Designing a minibinder against a GNAT family acetyltransferase from Cyanophyceae

Target sequence: MTSPYRQQPFRIRSAYQKDLTQIVVVLLSSFYPQAQATQWLYWIMRLGIKEDIKTRLKTPASQYACLVATAVDVTSAQSGKIVGTAEISQRPCEAWRLLPPKRAYISNLATEPAYRRQGVAQQLLHTSEKIAFNWGFHQVYLHVMADNSAARALYERAGYRQCGVDNPIMSSLGLRPERLLLSKKVF

Starting binder: MSPEDRRRFRAALRTALEAAKADIKQRLDDLYNNPDPGYTPELVEESLMFLLAVVERALAALPD

Predicted starting complex, target first:
């Protein structure tokens, strides 16, 4: 619960090309906590992901948006730092259906570890949902790994409910964990 | 470059590719068995899977 008198510690905006490096750092920050013999892998992934998002940012705003959460801090060192990111796009996401329709889809949600539990993810989801509504969608979709209980709890608190299981051949063969498709109605 | 130099280079490259394969598999295992408590960015998994496929194809293409 937030009071209307309290200053929020972050703001949500669309990403610019100049944000790419910080976005990629956020995407990798919680997943690669300590570099050891794999420092080259981190740098190759950083480059590849950066180029992938660079290309995605050229997509018309009517079909795609990359969002960033930026810190609003009176200290000059932290002001404007990107502390979270998410993407909202239009794509089929019901892998079990023949000719699935395009859906408003949220992906690549990530929050800098030091800024977790401050509502960054919720605001990224909320802004994505508003964008999807402005595109004419009344539902928004995302995936979560079935055994990731913390992420599932986050999405459930945000009003998402399971509407499917993404059960591709790779998941059935044990090559990757099962994924749940979640959705939320937006108004 | 001599035939012996080429063999030495290929052996070194195979060793490096095997190490890269092991590193990528370890990162995927970490992702699946100890996921980020908040969420898992799909691009990270997809990038690891793509890199694994590239390394495996390169290993398969190396002559003995």
């Amino acid at each position: 619960m937030t009071s209307p008198y309290r200053q929020q510690p972050f703001r949500i905006r669309s990403a610019y090309q100049k944000d790419l490096t910080q976005i990629v750092v956020v995407l990798l920050s919680s997943f690669y906590p300590q570099a050891q013999a794999t420092q080259w892998l981190y740098w190759i992934m950083r480059l590849g992901i950066k180029e992938d998002i660079k290309t995605r940012l050229k997509t018309p705003a009517s079909q795609y948006a990359c969002l960033v959460a930026t810190a609003v801090d009176v200290t000059s060192a932290q002001s404007g730092k990107i502390v979270g990111t998410a993407e909202i796009s239009q794509r089929p996401c019901e892998a079990w259906r023949l000719l699935p329709p395009k859906r408003a889809y949220i992906s690549n949600l990530a929050t800098e570890p030091a800024y977790r539990r401050q509502g960054v993810a919720q605001q990224l989801l909320h802004t994505s949902e508003k964008i999807a509504f402005n595109w004419g969608f009344h539902q928004v979709y995302l995936h979560v790994m079935a055994d990731n209980s913390a992420a599932r709890a986050l999405y459930e608190r945000a009003g998402y409910r399971q509407c499917g299981v993404d059960n591709p051949i790779m998941s059935s063969l044990g090559l990757r964990p099962e994924r749940l498709l979640l959705s939320k109605k937006v108004f | 470059m001599s035939p012996e130099d080429r063999r030495r280079f290929r052996a070194a490259l195979r060793t490096a590719l095997e190490a890269a394969k092991a590193d990528i598999k370890q990162r995927l295992d970490d992702l699946y068995n100890n996921p980020d408590p908040g969420y898992t960015p799909e691009l990270v998994e997809e990038s690891l899977m793509f890199l694994l496929a590239v390394v495996e194809r390169a290993l398969a293409a190396l002559p003995d």

All structures here are computed, and every binding outcome is a prediction drawn from them rather than a measurement.

Round 1. D23S with Y32F, compared with the starting design, our first reference, produces much looser predicted binding. In the binder's first helix, Asp23 lies against target Thr38, and Tyr32 against target Met145, Arg176 and Pro177. The mutations remove a charge and a hydroxyl. The variant has no reliable placement, and neither loss can be blamed alone.

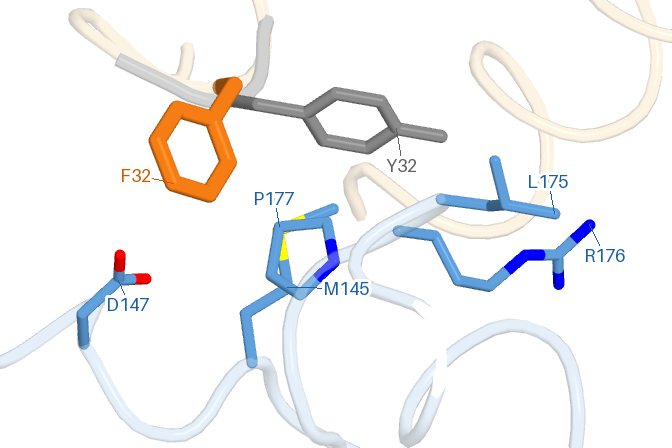
Y32F overlaid on the reference pose near target Met145, Arg176 and Pro177, with the old side chain gray, the new one orange and target residues blue. Only one of the repeated predictions is pictured each time, with dashes for its possible hydrogen bonds; some don't hold up in repeat predictions, and the text doesn't count them.

Round 2. For the L43I variant, the predicted strength of binding grows. This second-helix position keeps target Ile49 and Asn108, including a backbone hydrogen bond to the latter, but trades target Ile53 and Arg56 for Leu27 and Asp52. Isoleucine branches closer to the backbone than leucine, which probably fits this partly hydrophobic site better. The variant becomes the reference.

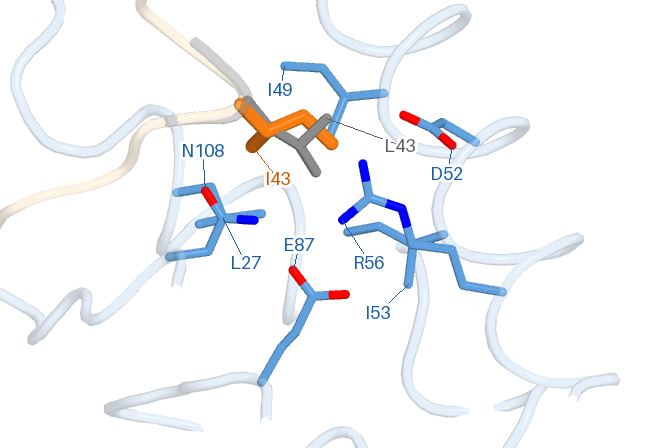
L43I among target Leu27, Ile49, Asp52, Ile53, Arg56 and Asn108.

Round 3. The E42H change is predicted to hurt binding. Binder Glu42 rests on target Ser107 and hydrogen-bonds to the backbone of target Asn108. Histidine gives up these contacts for target His143, although its own backbone still bonds to Asn108. The long, flexible carboxylate seems better suited to reaching the target's main chain, and it stays.

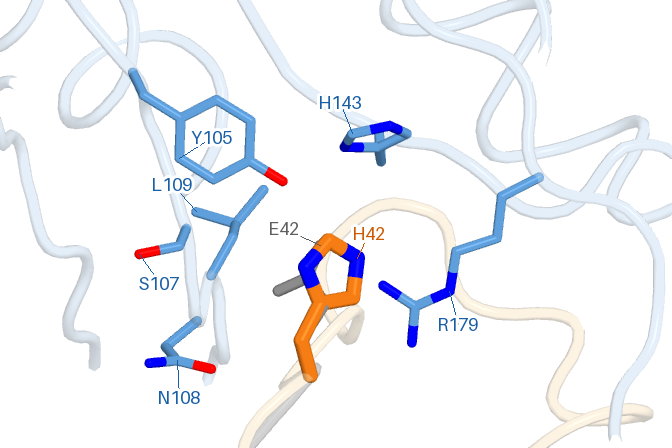
E42H beside target Ser107, Asn108 and His143.

Round 4. V44K may render the binder far less potent at binding the target than the reference, according to the prediction. Binder Val44 sits against target Leu27, Leu28 and Phe31. No dependable pose emerges with lysine, plausibly because burying a charge among these hydrophobic side chains is costly.

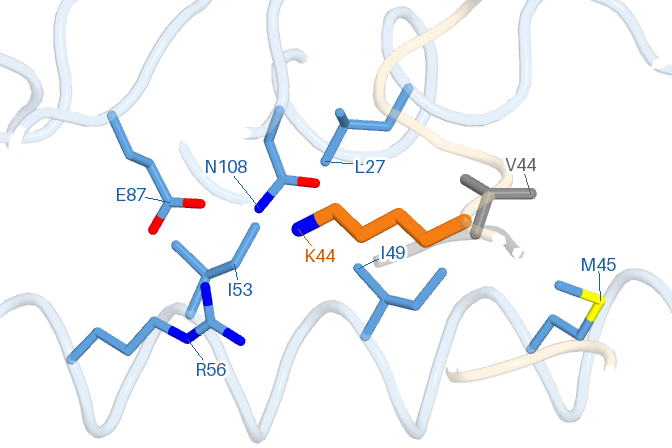
V44K overlaid on the reference pose, with target Leu27, Met45 and Ile49.

Round 5. With D23T, Y32P and E42D, the predicted affinity falls sharply. Binder Thr23 touches target Thr38 and Trp40 but lacks aspartate's hydrogen bond to Thr38. Pro32 abandons target Met145 and Pro177, and the shorter Asp42 misses the backbone of target Asn108. The binder's loop also loses its hold on target Thr111 and Leu154. Proline may distort the helix leading into that loop, though its effect is not isolated.

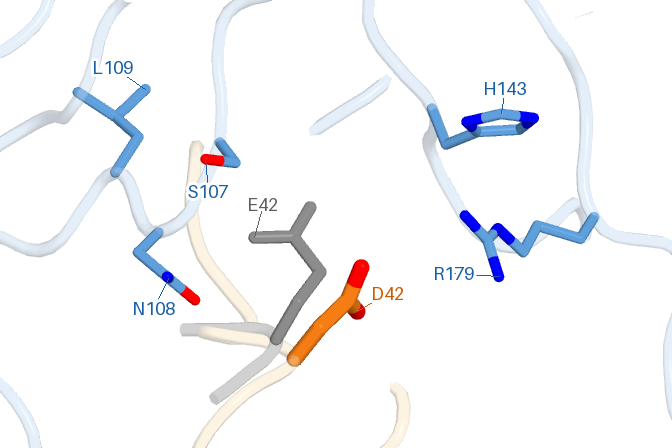
E42D near target Ser107, Asn108 and His143.

Round 6. As for A19L, P35L and I43M, the binder ends up binding far worse in the prediction. Binder positions 19 and 35 are peripheral, and leucine gains nothing at either. Met43 reaches target Ile53 but loses Leu27 and Asp52, the contacts that arrived with isoleucine. That may contribute, but the contacts do not readily explain so large a drop.

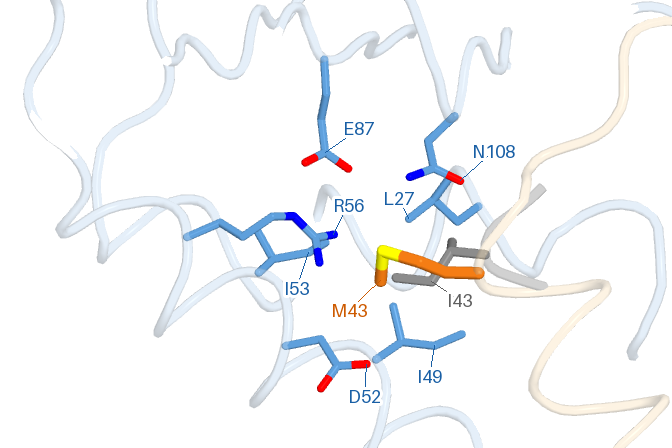
I43M among target Leu27, Ile49, Asp52 and Ile53.

Round 7. V44G, compared with the reference, produces much looser predicted binding, with no convincing pose. Glycine removes the binder side chain covering target Leu27, Leu28 and Phe31. It also favors helices poorly, so both lost packing and a less stable second helix are possible causes.

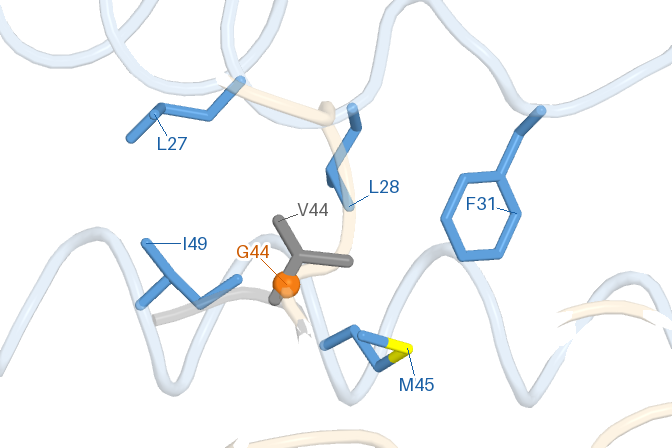
V44G overlaid on the reference pose, with target Leu27, Leu28 and Phe31.

Round 8. For the variant with D23H and D30R, the predicted strength of binding grows. Binder His23 lacks aspartate's hydrogen bond to target Thr38, but its ring covers both Thr38 and Ala37. Arg30 grazes target Ser30 and Tyr32, where aspartate had no lasting contact. Binder Arg27 now hydrogen-bonds to target Thr38, and binder Leu48 reaches target Leu41. Broader coverage may explain the gain, and both mutations enter the reference.

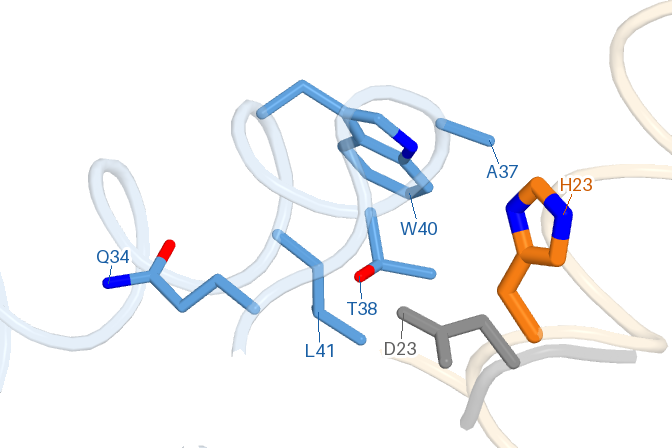
D23H beside target Ala37, Thr38 and Trp40.

Round 9. The combined V44A and S47T change is predicted to hurt binding badly, leaving the placement uncertain. In the reference, binder Val44 meets target Leu27, Leu28 and Met45, and binder Ser47 meets target Ile49. Alanine offers less hydrophobic surface, while threonine adds a branch that may crowd the interface. Either could be responsible.

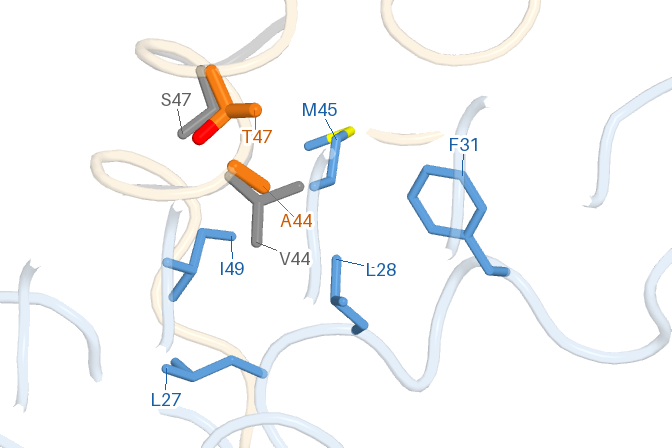
V44A and S47T overlaid on the reference pose, with target Leu27, Leu28, Met45 and Ile49.

Round 10. D36I, I43L and E45T are expected to render the binder far less potent at binding the target, and no trustworthy pose is found. Binder Asp36 and Glu45 form salt bridges with target Arg116 and Arg176, respectively, which neutral replacements cannot make. Leu43 was compatible with the starting pose, so the missing charges are the likelier cause.

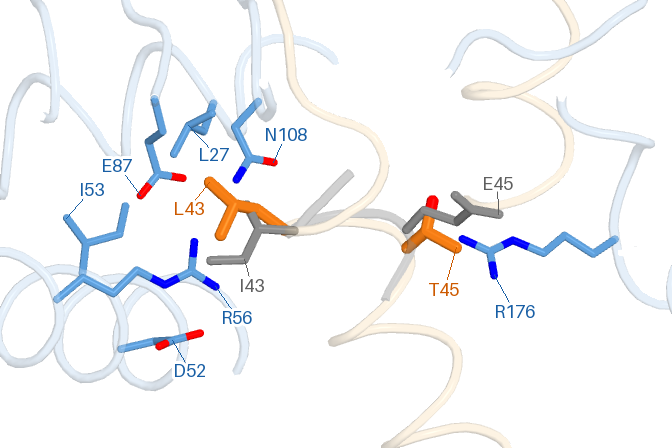
I43L and E45T overlaid on the reference pose, with target Leu27, Asp52, Asn108 and Arg176.

Round 11. With R27F, P35S and V44A, the predicted affinity rises. Binder Arg27 touched target Phe31 and hydrogen-bonded to Thr38; Phe27 spreads across target Phe31, Thr38, Leu41, Tyr42 and Met45. Ser35 remains peripheral, and Ala44 touches only target Phe31. Binder Arg30 and Leu48 also settle against that ring, while His23 gains a hydrogen bond to target Trp40. The new aromatic packing may compensate for the smaller residue at 44, so round 9 does not rule out alanine there. All three mutations join the reference.

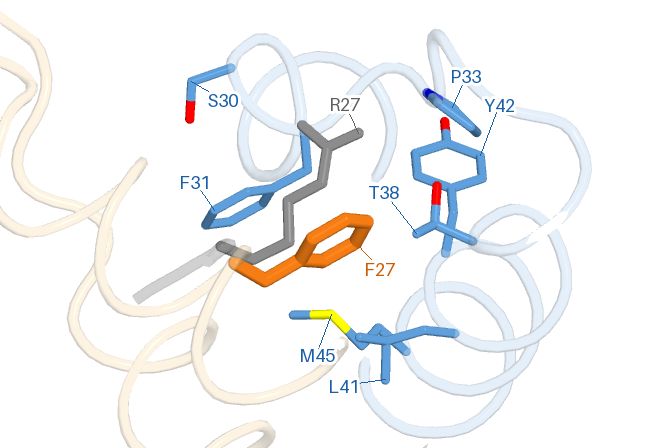
R27F against target Phe31, Thr38, Leu41, Tyr42 and Met45.

Round 12. As for P37E, the binder ends up binding far worse in the prediction, without a settled pose. Pro37, in the binder's loop, lies on target Ala150 and Leu154. Glutamate probably suits this nonpolar helix surface poorly, and it also removes proline's restraint on the loop.

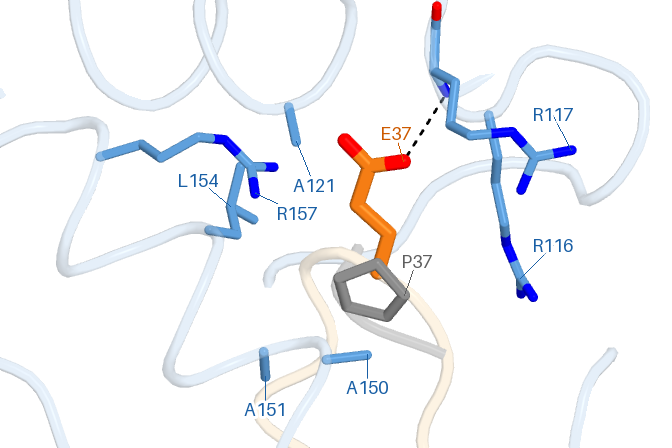
P37E near target Arg116, Ala150 and Leu154.

Round 13. Y39K, compared with the reference, produces much looser predicted binding and no reliable placement. Binder Tyr39 nestles against target Leu27, Ser30 and Ala110, hydrogen-bonding to the Ser30 side chain and the backbones of Leu27 and Ser30. Lysine can donate hydrogen bonds but lacks the flat ring, so the site appears to need shape as well as polarity.

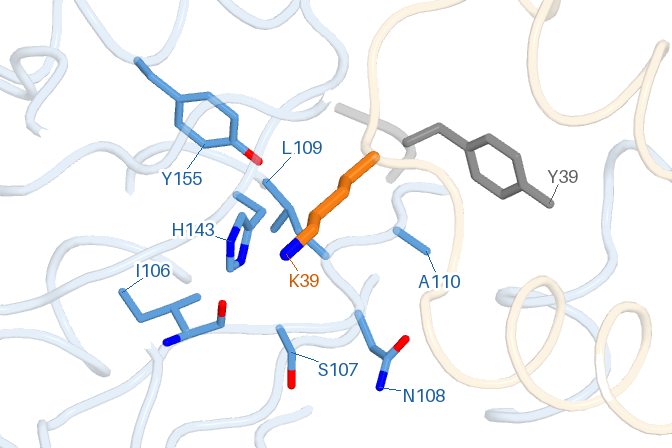
Y39K overlaid on the reference pose, with target Asn108, Leu109, Ala110 and Tyr155.

Round 14. For the variant with A20S, H23N and L48K, the predicted strength of binding shrinks greatly, and the pose is uncertain. Binder Ala20 and His23 both contact target Trp40, while binder Leu48 meets target Phe31, Leu41 and Met45. A charge in that hydrophobic patch is a natural suspect, but weaker packing on the tryptophan could also matter.

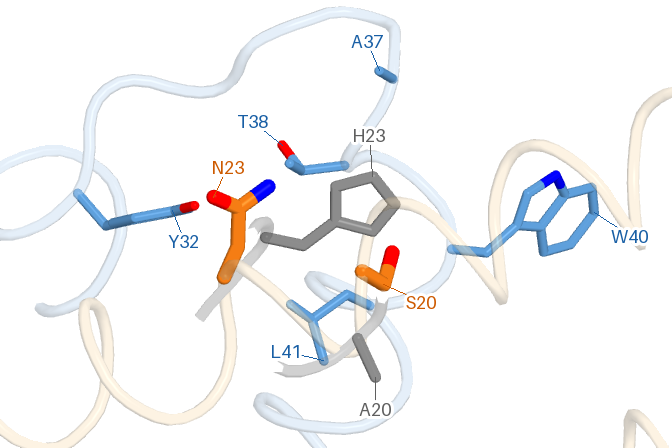
H23N and A20S near target Ala37, Thr38 and Trp40.

Round 15. The combined S35A, Y39T and T40W change is predicted to hurt binding severely, with no dependable pose. Binder position 35 has little contact to lose, but threonine at 39 is probably too short to fill tyrosine's site. Binder Thr40 pairs its backbone with target Leu109 and hydrogen-bonds to target Tyr155, an arrangement that bulky tryptophan may disrupt.

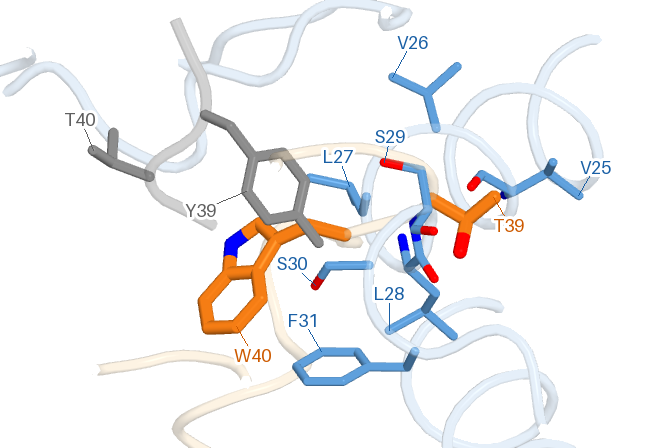
Y39T and T40W overlaid on the reference pose, with target Leu27, Ser30 and Phe31.

Round 16. Y39V and L48F are expected to render the binder far less potent at binding the target, again without a credible pose. Valine has neither the reach nor the hydroxyl of binder Tyr39. Phenylalanine keeps binder position 48 hydrophobic but may crowd target Phe31, Leu41 and Met45. The tyrosine loss fits round 13, although the two effects cannot be separated.

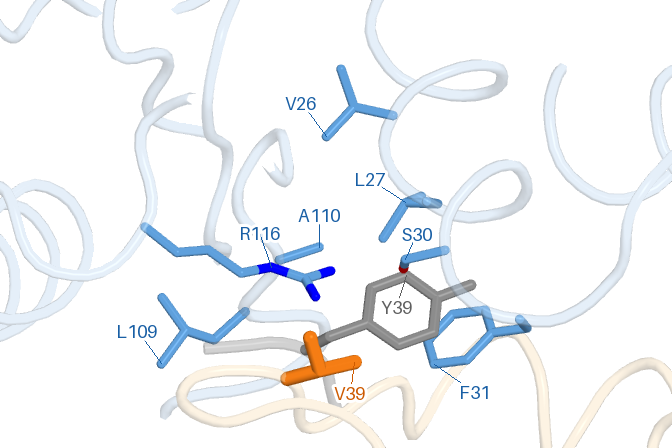
Y39V near target Leu27, Ser30 and Ala110.

Round 17. With F27L, L31V and A44I, the predicted affinity falls steeply. Binder Leu27 retains only target Leu41 from phenylalanine's broad footprint, while Val31 still touches target Phe31. Binder Ile44 adds target Leu27, Leu28 and Met45, yet binder Gly38 loses its hydrogen bonds to target Thr111 and binder Tyr39 slips off target Leu27. Extra packing at 44 apparently cannot offset these losses.

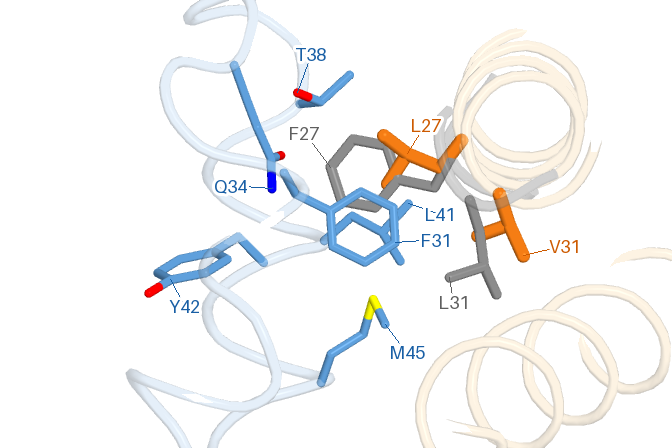
F27L and L31V near target Phe31, Thr38, Leu41, Tyr42 and Met45.

The best design is the reference from round 11, carrying D23H, R27F, D30R, P35S, L43I and V44A. It has a confidently modelled interface and is predicted to bind far better than the start.

Final binder: MSPEDRRRFRAALRTALEAAKAHIKQFLDRLYNNSDPGYTPEIAEESLMFLLAVVERALAALPD

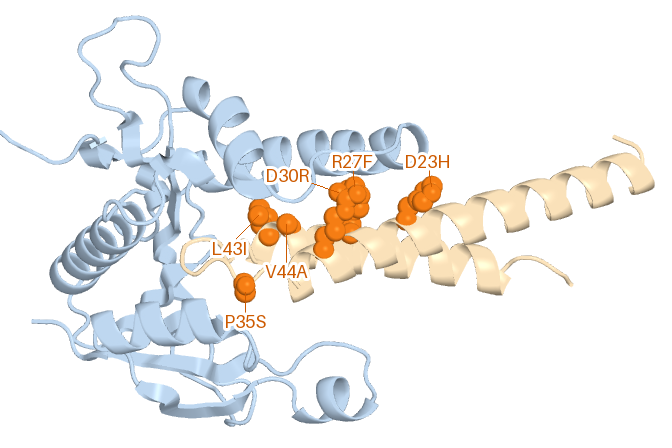
The final complex, with the target pale blue, the binder pale orange and side chains that differ from the start shown as orange spheres.

The predictions favor hydrophobic coverage of target Phe31, Leu41 and Met45, shared among binder Phe27, Leu31, Ala44 and Leu48, with His23 beside target Thr38 and Trp40. Isoleucine is preferred at binder position 43, facing target Leu27 and Ile49. Binder position 44 appears to need a nonpolar side chain sized to suit its neighbors.

In the binder's loop, they favor Pro37 on target Ala150 and Leu154, Tyr39 against target Leu27 and Ser30, and backbone pairing of Gly38 and Thr40 with target Thr111 and Leu109. Binder Glu42 supplies a carboxylate that reaches the backbone of target Asn108. Less directly tested are binder Tyr32 on target Met145 and Pro177, and the acidic binder residues 36 and 45 opposite target Arg116 and Arg176.

The predictions argue against placing charges on the nonpolar patches, putting glycine at binder position 44, replacing binder Tyr39 or loosening the loop's backbone hydrogen bonds.